Interviewer: The target is a ketosteroid isomerase-like protein from Chryseobacterium: MMENIRNIADEFNSNYEKLWNAFDFDSLSNLYSEHSILVGYEIVQDRGNIIKSLEQIVDQGWTTIKIQTQLVSSVDPDTILVANIYEAFNSKNTEQQSMKTKSSHVLKRIGDAWQTVMHSAFQNPGYSYMLLSSQYFQIFHVYGF

The starting minibinder is: MSFDRKEVYEILDILLEIAKGTKDPETRIQIAKAMHQLAEAANEGDQEEIDEIKEEAEELYEENQ

Co-folded model of the target and the binder:
Amino acid sequence: MMENIRNIADEFNSNYEKLWNAFDFDSLSNLYSEHSILVGYEIVQDRGNIIKSLEQIVDQGWTTIKIQTQLVSSVDPDTILVANIYEAFNSKNTEQQSMKTKSSHVLKRIGDAWQTVMHSAFQNPGYSYMLLSSQYFQIFHVYGF
Amino acid sequence: MSFDRKEVYEILDILLEIAKGTKDPETRIQIAKAMHQLAEAANEGDQEEIDEIKEEAEELYEENQ
């Protein structure tokens, strides 16, 4: 029986959200293929390194996410492109407005499971802190001389 | 969805090669944006947009080599 690609993406995103919010990085790692790549603020290659990078984002306070499947496209029976909008909330600054970003996955069917082989994020949660800090440092350095 | 599947794979290959070679944060953002736009264009069957994304990916590749 043919499976609806929207359902595949929704289940993947729901599991991703659930595991992140539970801090279950062991299970979250299984959503990534062994030699996957994360393209975000940094380029991170391979499952183990990617999970360490995600743990650092959570350690910075980004402990809660919500993922909304925006679009799904099948490239072939075993390859799906997924475009998402996701929202991240920082537990260390509850008055801070949530961070809304766009993300995407290339999902591949590997064995009996769908895993992401390429995960990208546009304006991931950590990026705003770095840009803001950089701008502040530059301005302060010039005027604080 | 009516789009050139081969072209989508070519674009993904280009983006992957840039990602493996770049240390520039702005380039990384552009790669992530291009992947998201590709998913949107493929979902809409917008072949003209897919062609544009390929041209942009090729320009990004040249800028980073």

All structures and outcomes here are predictions, with no measurements behind them.

The first step is E26Y/E40N, in binder helix 2. Glu26 has no steady target contact, and Glu40 rests on target Leu71. Which way, if any, would binding move?

Designer: Predicted binding stays about level, so the starting design remains the parent, the one to beat. Tyr26 finds no steady partner, and Asn40 still meets Leu71, suggesting that contact needs no charge.

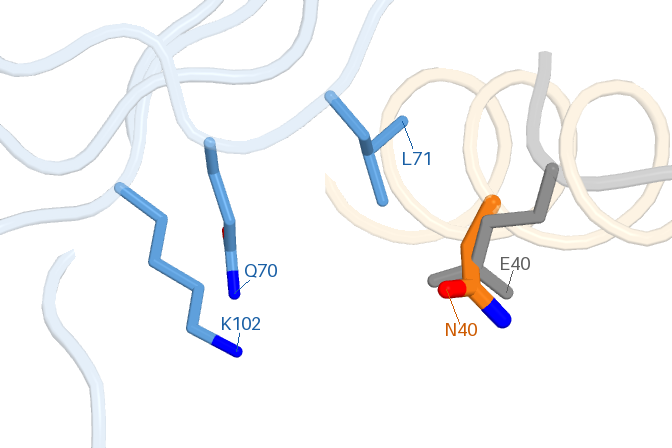
E40N beside target Gln70, Leu71 and Lys102, with the old side chain gray, the new one orange and target residues blue. The close-ups each come from a single predicted structure, whose polar contacts are dashed; the text counts only contacts that most of the models share.

Interviewer: Binder Ile31, in helix 2, lies against target Val39. Does E26Y/I31L compromise recognition?

Designer: No, modelled recognition is essentially unaffected, and the parent stays. Tyr26 again lacks a partner, while the similarly hydrophobic Leu31 keeps the Val39 contact.

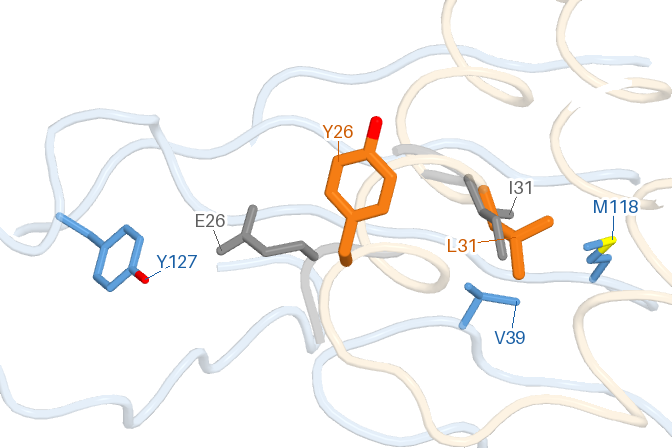
E26Y/I31L with target Val39, Met118 and Tyr127.

Interviewer: Ala42, in helix 2, hydrogen-bonds through its backbone to target Ser73. Is A42V enhancing, neutral or detrimental for affinity?

Designer: Enhancing, by prediction, and it becomes the parent. Val42 sits against target Ser73 and Leu81, probably filling space alanine leaves empty. Binder Ala39 gains a backbone hydrogen bond to Ser73, while binder Asn43 leaves target Leu71.

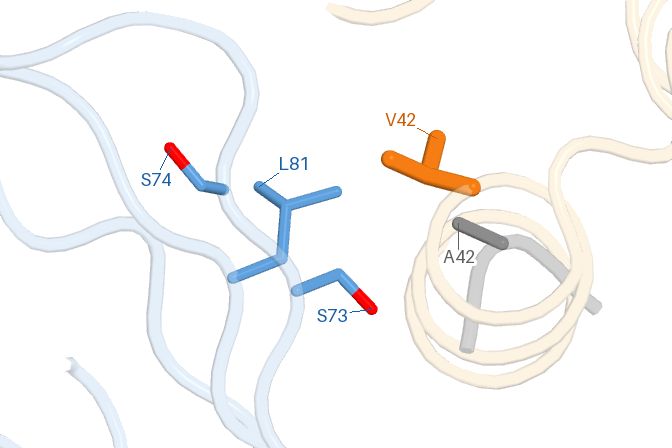
A42V with target Ser73, Ser74 and Leu81.

Interviewer: Arg5, in binder helix 1, just grazes target Val75 and Asp76. Where would R5A move binding?

Designer: Downward, in the model, so Arg5 stays. The variant cannot be placed reliably, and such light contacts hardly explain the loss. Positive charge near Asp76 may help.

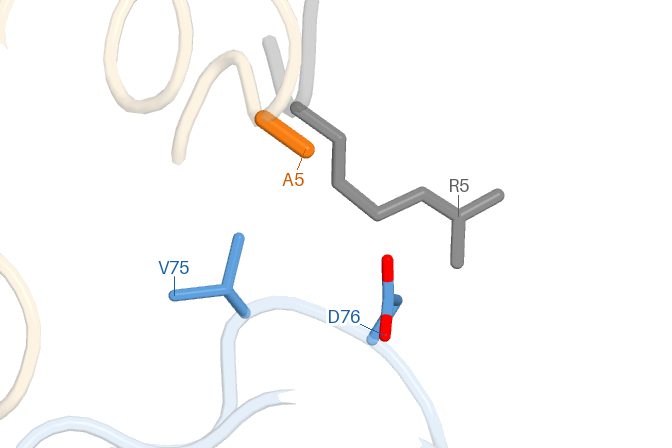
R5A with target Val75 and Asp76.

Interviewer: Leu12, in helix 1, touches target Val106. Arg28, in helix 2, lies across target Val39, Gly40, Tyr41 and Ile43, hydrogen-bonding to Tyr41's backbone. Does L12I/R28Q compromise recognition?

Designer: Yes, predicted recognition suffers, and the pair is dropped. No dependable bound structure emerges, and neither mutation can be blamed alone.

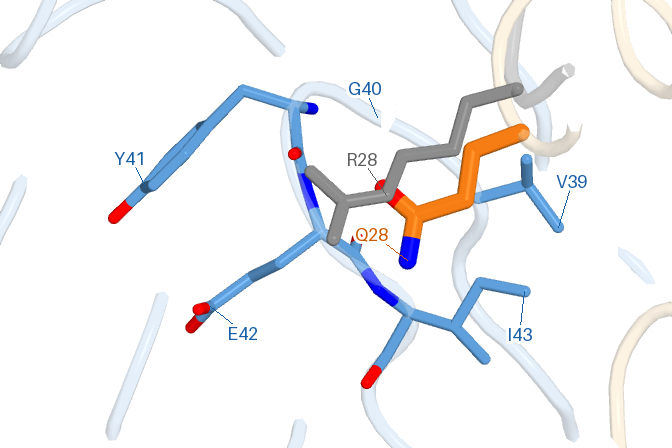
R28Q with target Val39 through Ile43.

Interviewer: Binder Glu40 still rests on target Leu71. How would you classify E40V?

Designer: Detrimental to computed affinity, so Glu40 stays. Val40 keeps that contact and binder Asn43 regains Leu71, so the contacts don't explain it. Perhaps valine, branched at its beta carbon, suits this helix poorly.

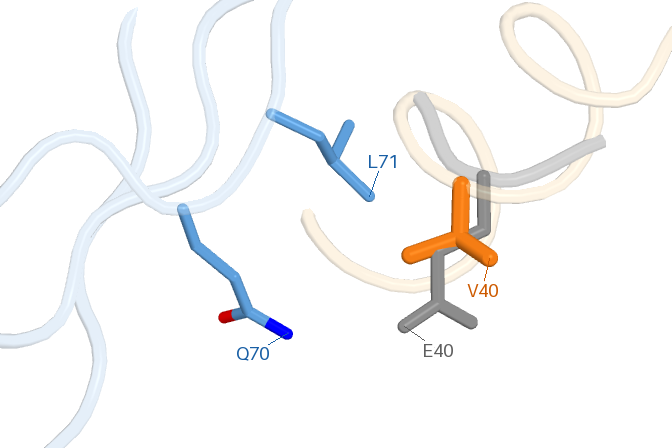
E40V with target Gln70 and Leu71.

Interviewer: Tyr9, in helix 1, leans on target Val75 and Thr79 and hydrogen-bonds to Asp76 and Thr79. Which way would Y9F move binding?

Designer: Downward, by prediction, with no trustworthy placement, so Tyr9 stays. Only the hydroxyl is removed, which suggests its hydrogen bonds matter.

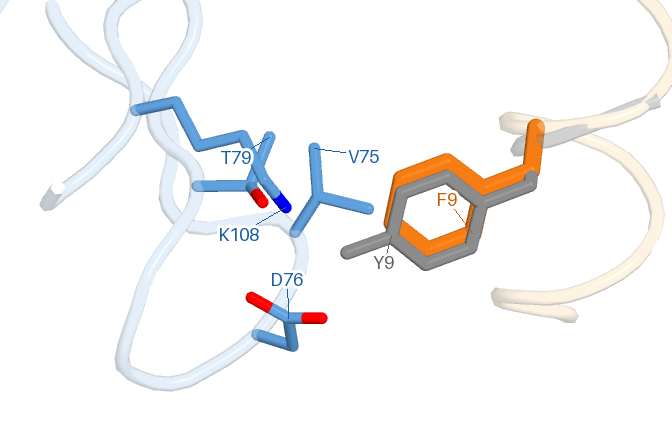
Y9F with target Val75, Asp76, Thr79 and Lys108.

Interviewer: Thr22, in a binder loop, brushes target Ile43. Does T22F compromise recognition?

Designer: Yes, modelled recognition weakens, and Thr22 stays. The bound arrangement is uncertain, but a bulky ring may fit this loop poorly.

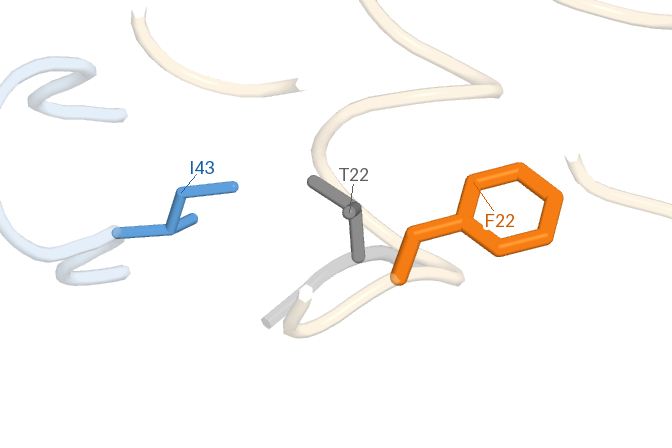
T22F with target Ile43.

Interviewer: Met35, in helix 2, presses against target Met118 and Ser120. Is M35I enhancing, neutral or detrimental?

Designer: Detrimental to predicted affinity, so the parent stands. The model finds no convincing fit; branching next to the backbone may be the wrong shape here.

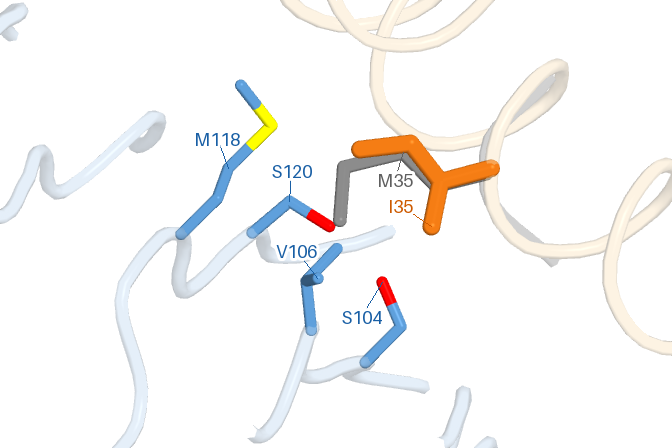
M35I with target Ser104, Val106, Met118 and Ser120.

Interviewer: Ala32, in helix 2, touches target Phe122. Where would A32V move binding?

Designer: Downward, as computed, and it is dropped. No reliable complex emerges. Valine's forked, nonpolar side chain may crowd nearby polar groups without bonding to them.

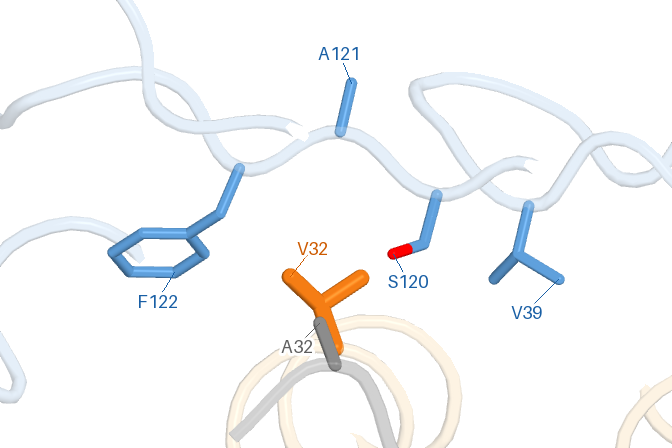
A32V with target Val39, Ser120, Ala121 and Phe122.

Interviewer: Binder Arg28 spans target Val39, Gly40, Tyr41 and Ile43. Ala39, also in helix 2, touches target Leu81 and bonds through its backbone to Ser73. Does R28A/A39I compromise recognition?

Designer: No, predicted recognition improves, giving a new parent. Ala28 keeps only Ile43, while Ile39 covers target Leu81 and Ala83, which binder Leu38 and His36 respectively give up. Better hydrophobic filling may outweigh arginine's lost contacts, but the two mutations' effects can't be separated.

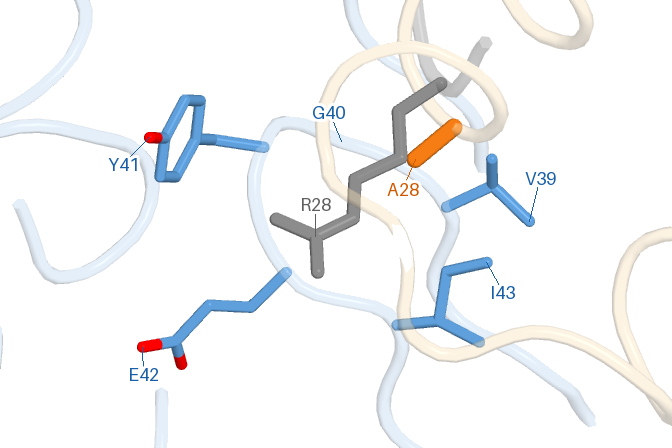
R28A with target Val39 through Ile43.

Interviewer: Back to binder Ala32, beside target Phe122. How would you classify A32N?

Designer: Strongly enhancing for predicted affinity, and it joins the parent. Asn32 nestles against target Val39 and Ser120, hydrogen-bonding to Ser120 and the backbones of Val39 and Phe122. Binder Ile39 also gains a backbone bond to target Ser73. The amide both donates and accepts hydrogen bonds, so it probably satisfies groups that alanine and valine cannot.

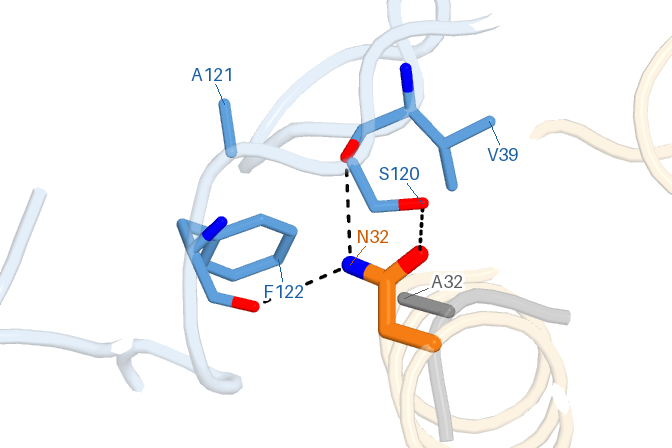
A32N with target Val39, Ser120, Ala121 and Phe122.

Interviewer: Ala19, in helix 1, skims target Ile37, Val39 and Ile43. Binder Ile39 covers target Leu81 and Ala83 and bonds to Ser73. Which way would A19Q/I39W move binding?

Designer: Sharply downward, in the model, so the parent stands. There is no credible placement. Both mutations add bulk, so crowding is plausible, though either could be responsible.

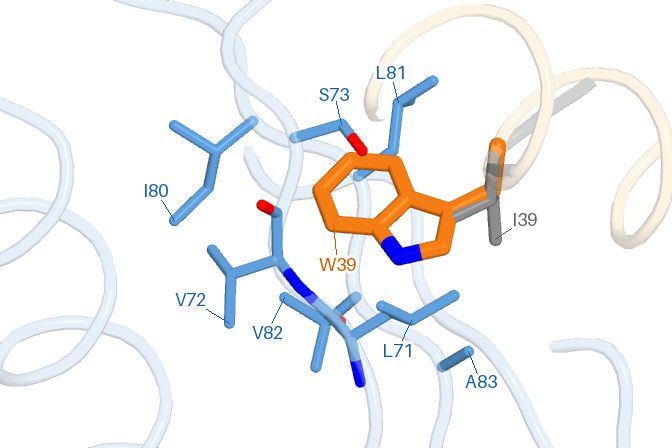
I39W, laid onto the parent's pose, with target Leu71, Ser73, Leu81 and Ala83.

Interviewer: In helix 2, Ile29 scarcely reaches target Gln123, and Met35 rests on target Met118. Does I29L/M35L compromise recognition?

Designer: No, computed recognition improves, and both mutations enter the parent. Leu29 meets target Phe122, and Leu35 reaches target Ser104, Val106 and Met118. Leucine branches farther from the backbone than isoleucine, which may explain the contrast with M35I, although Leu29 could also supply the gain.

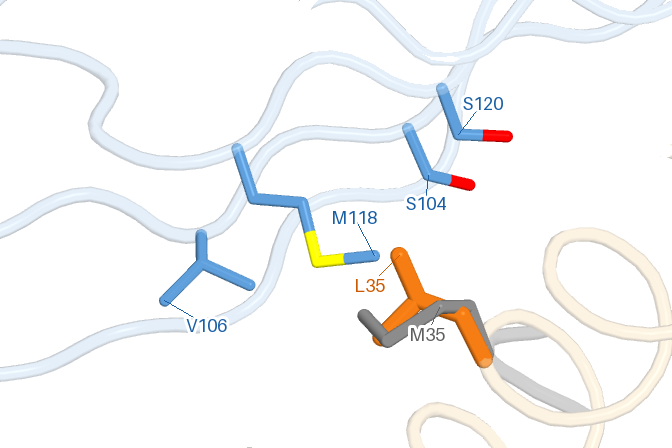
M35L with target Ser104, Val106, Met118 and Ser120.

Interviewer: Lys20, in helix 1, lies against target Gln45 and hydrogen-bonds to it through its own backbone. Is K20Q enhancing, neutral or detrimental?

Designer: About neutral, by prediction, so Lys20 stays. Gln20 makes the same contacts, which apparently need no charge.

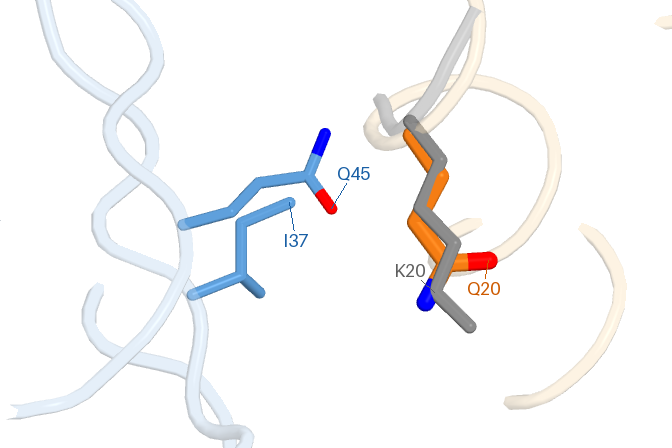
K20Q with target Ile37 and Gln45.

Interviewer: Binder Arg5 now hydrogen-bonds to the backbone of target Val75, and binder Lys20 still meets target Gln45. Where would R5K/K20Q move binding?

Designer: Predicted binding roughly stays put, as does the parent. Gln20 holds Gln45, while Lys5 only grazes target Val75 and Asp76. Since lysine is tolerated here and alanine hurts an earlier parent, length or positive charge may matter more than that hydrogen bond.

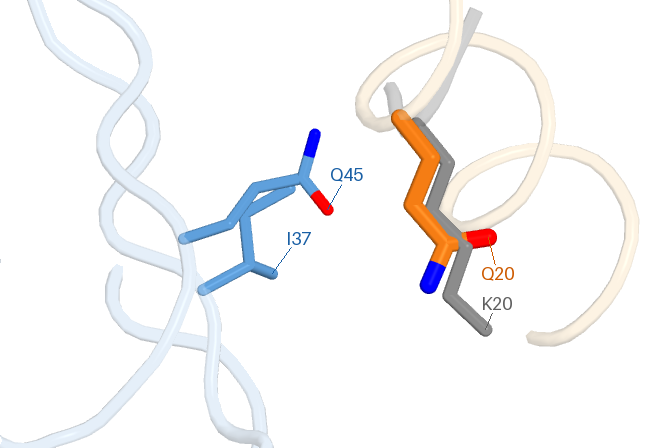
K20Q, from R5K/K20Q, with target Ile37 and Gln45.

Interviewer: Which design comes out best overall?

Designer: The current parent, carrying R28A/I29L/A32N/M35L/A39I/A42V, is predicted to bind far better than the start. Its sequence is: MSFDRKEVYEILDILLEIAKGTKDPETALQINKALHQLIEAVNEGDQEEIDEIKEEAEELYEENQ

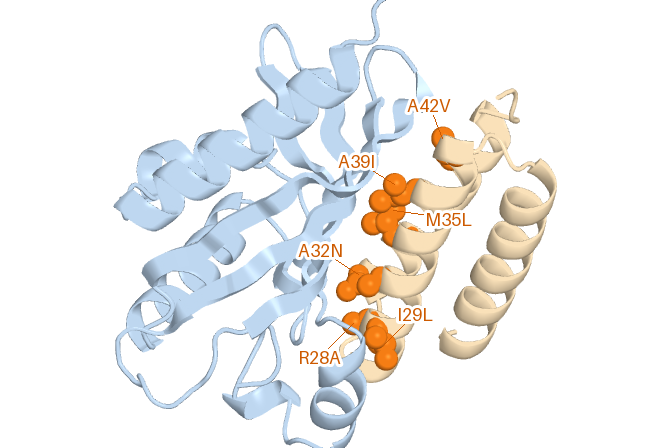
The final complex, with the target pale blue, the binder pale orange and side chains that differ from the start as orange spheres.

Interviewer: What does this target want from a binder?

Designer: The predictions favor a helix laying moderately sized hydrophobic side chains across the target's strands, around one polar anchor. That anchor is Asn32, the largest gain, bonding to target Ser120 and the Val39 backbone. Around it, Leu29 meets target Phe122, isoleucine or leucine at 31 meets target Val39, and Leu35 meets target Val106 and Met118. Farther along, Ile39 covers target Leu81 and Ala83, and Val42 meets target Ser73. Position 28 can be small, at least alongside Ile39.

In helix 1, they favor Tyr9, with its hydroxyl for target Asp76 and Thr79, and arginine or lysine at 5. They disfavor valine at binder positions 32 and 40, isoleucine at 35, phenylalanine at 22, and the pairs L12I/R28Q and A19Q/I39W. Added hydrophobicity seems to pay only where its shape fits.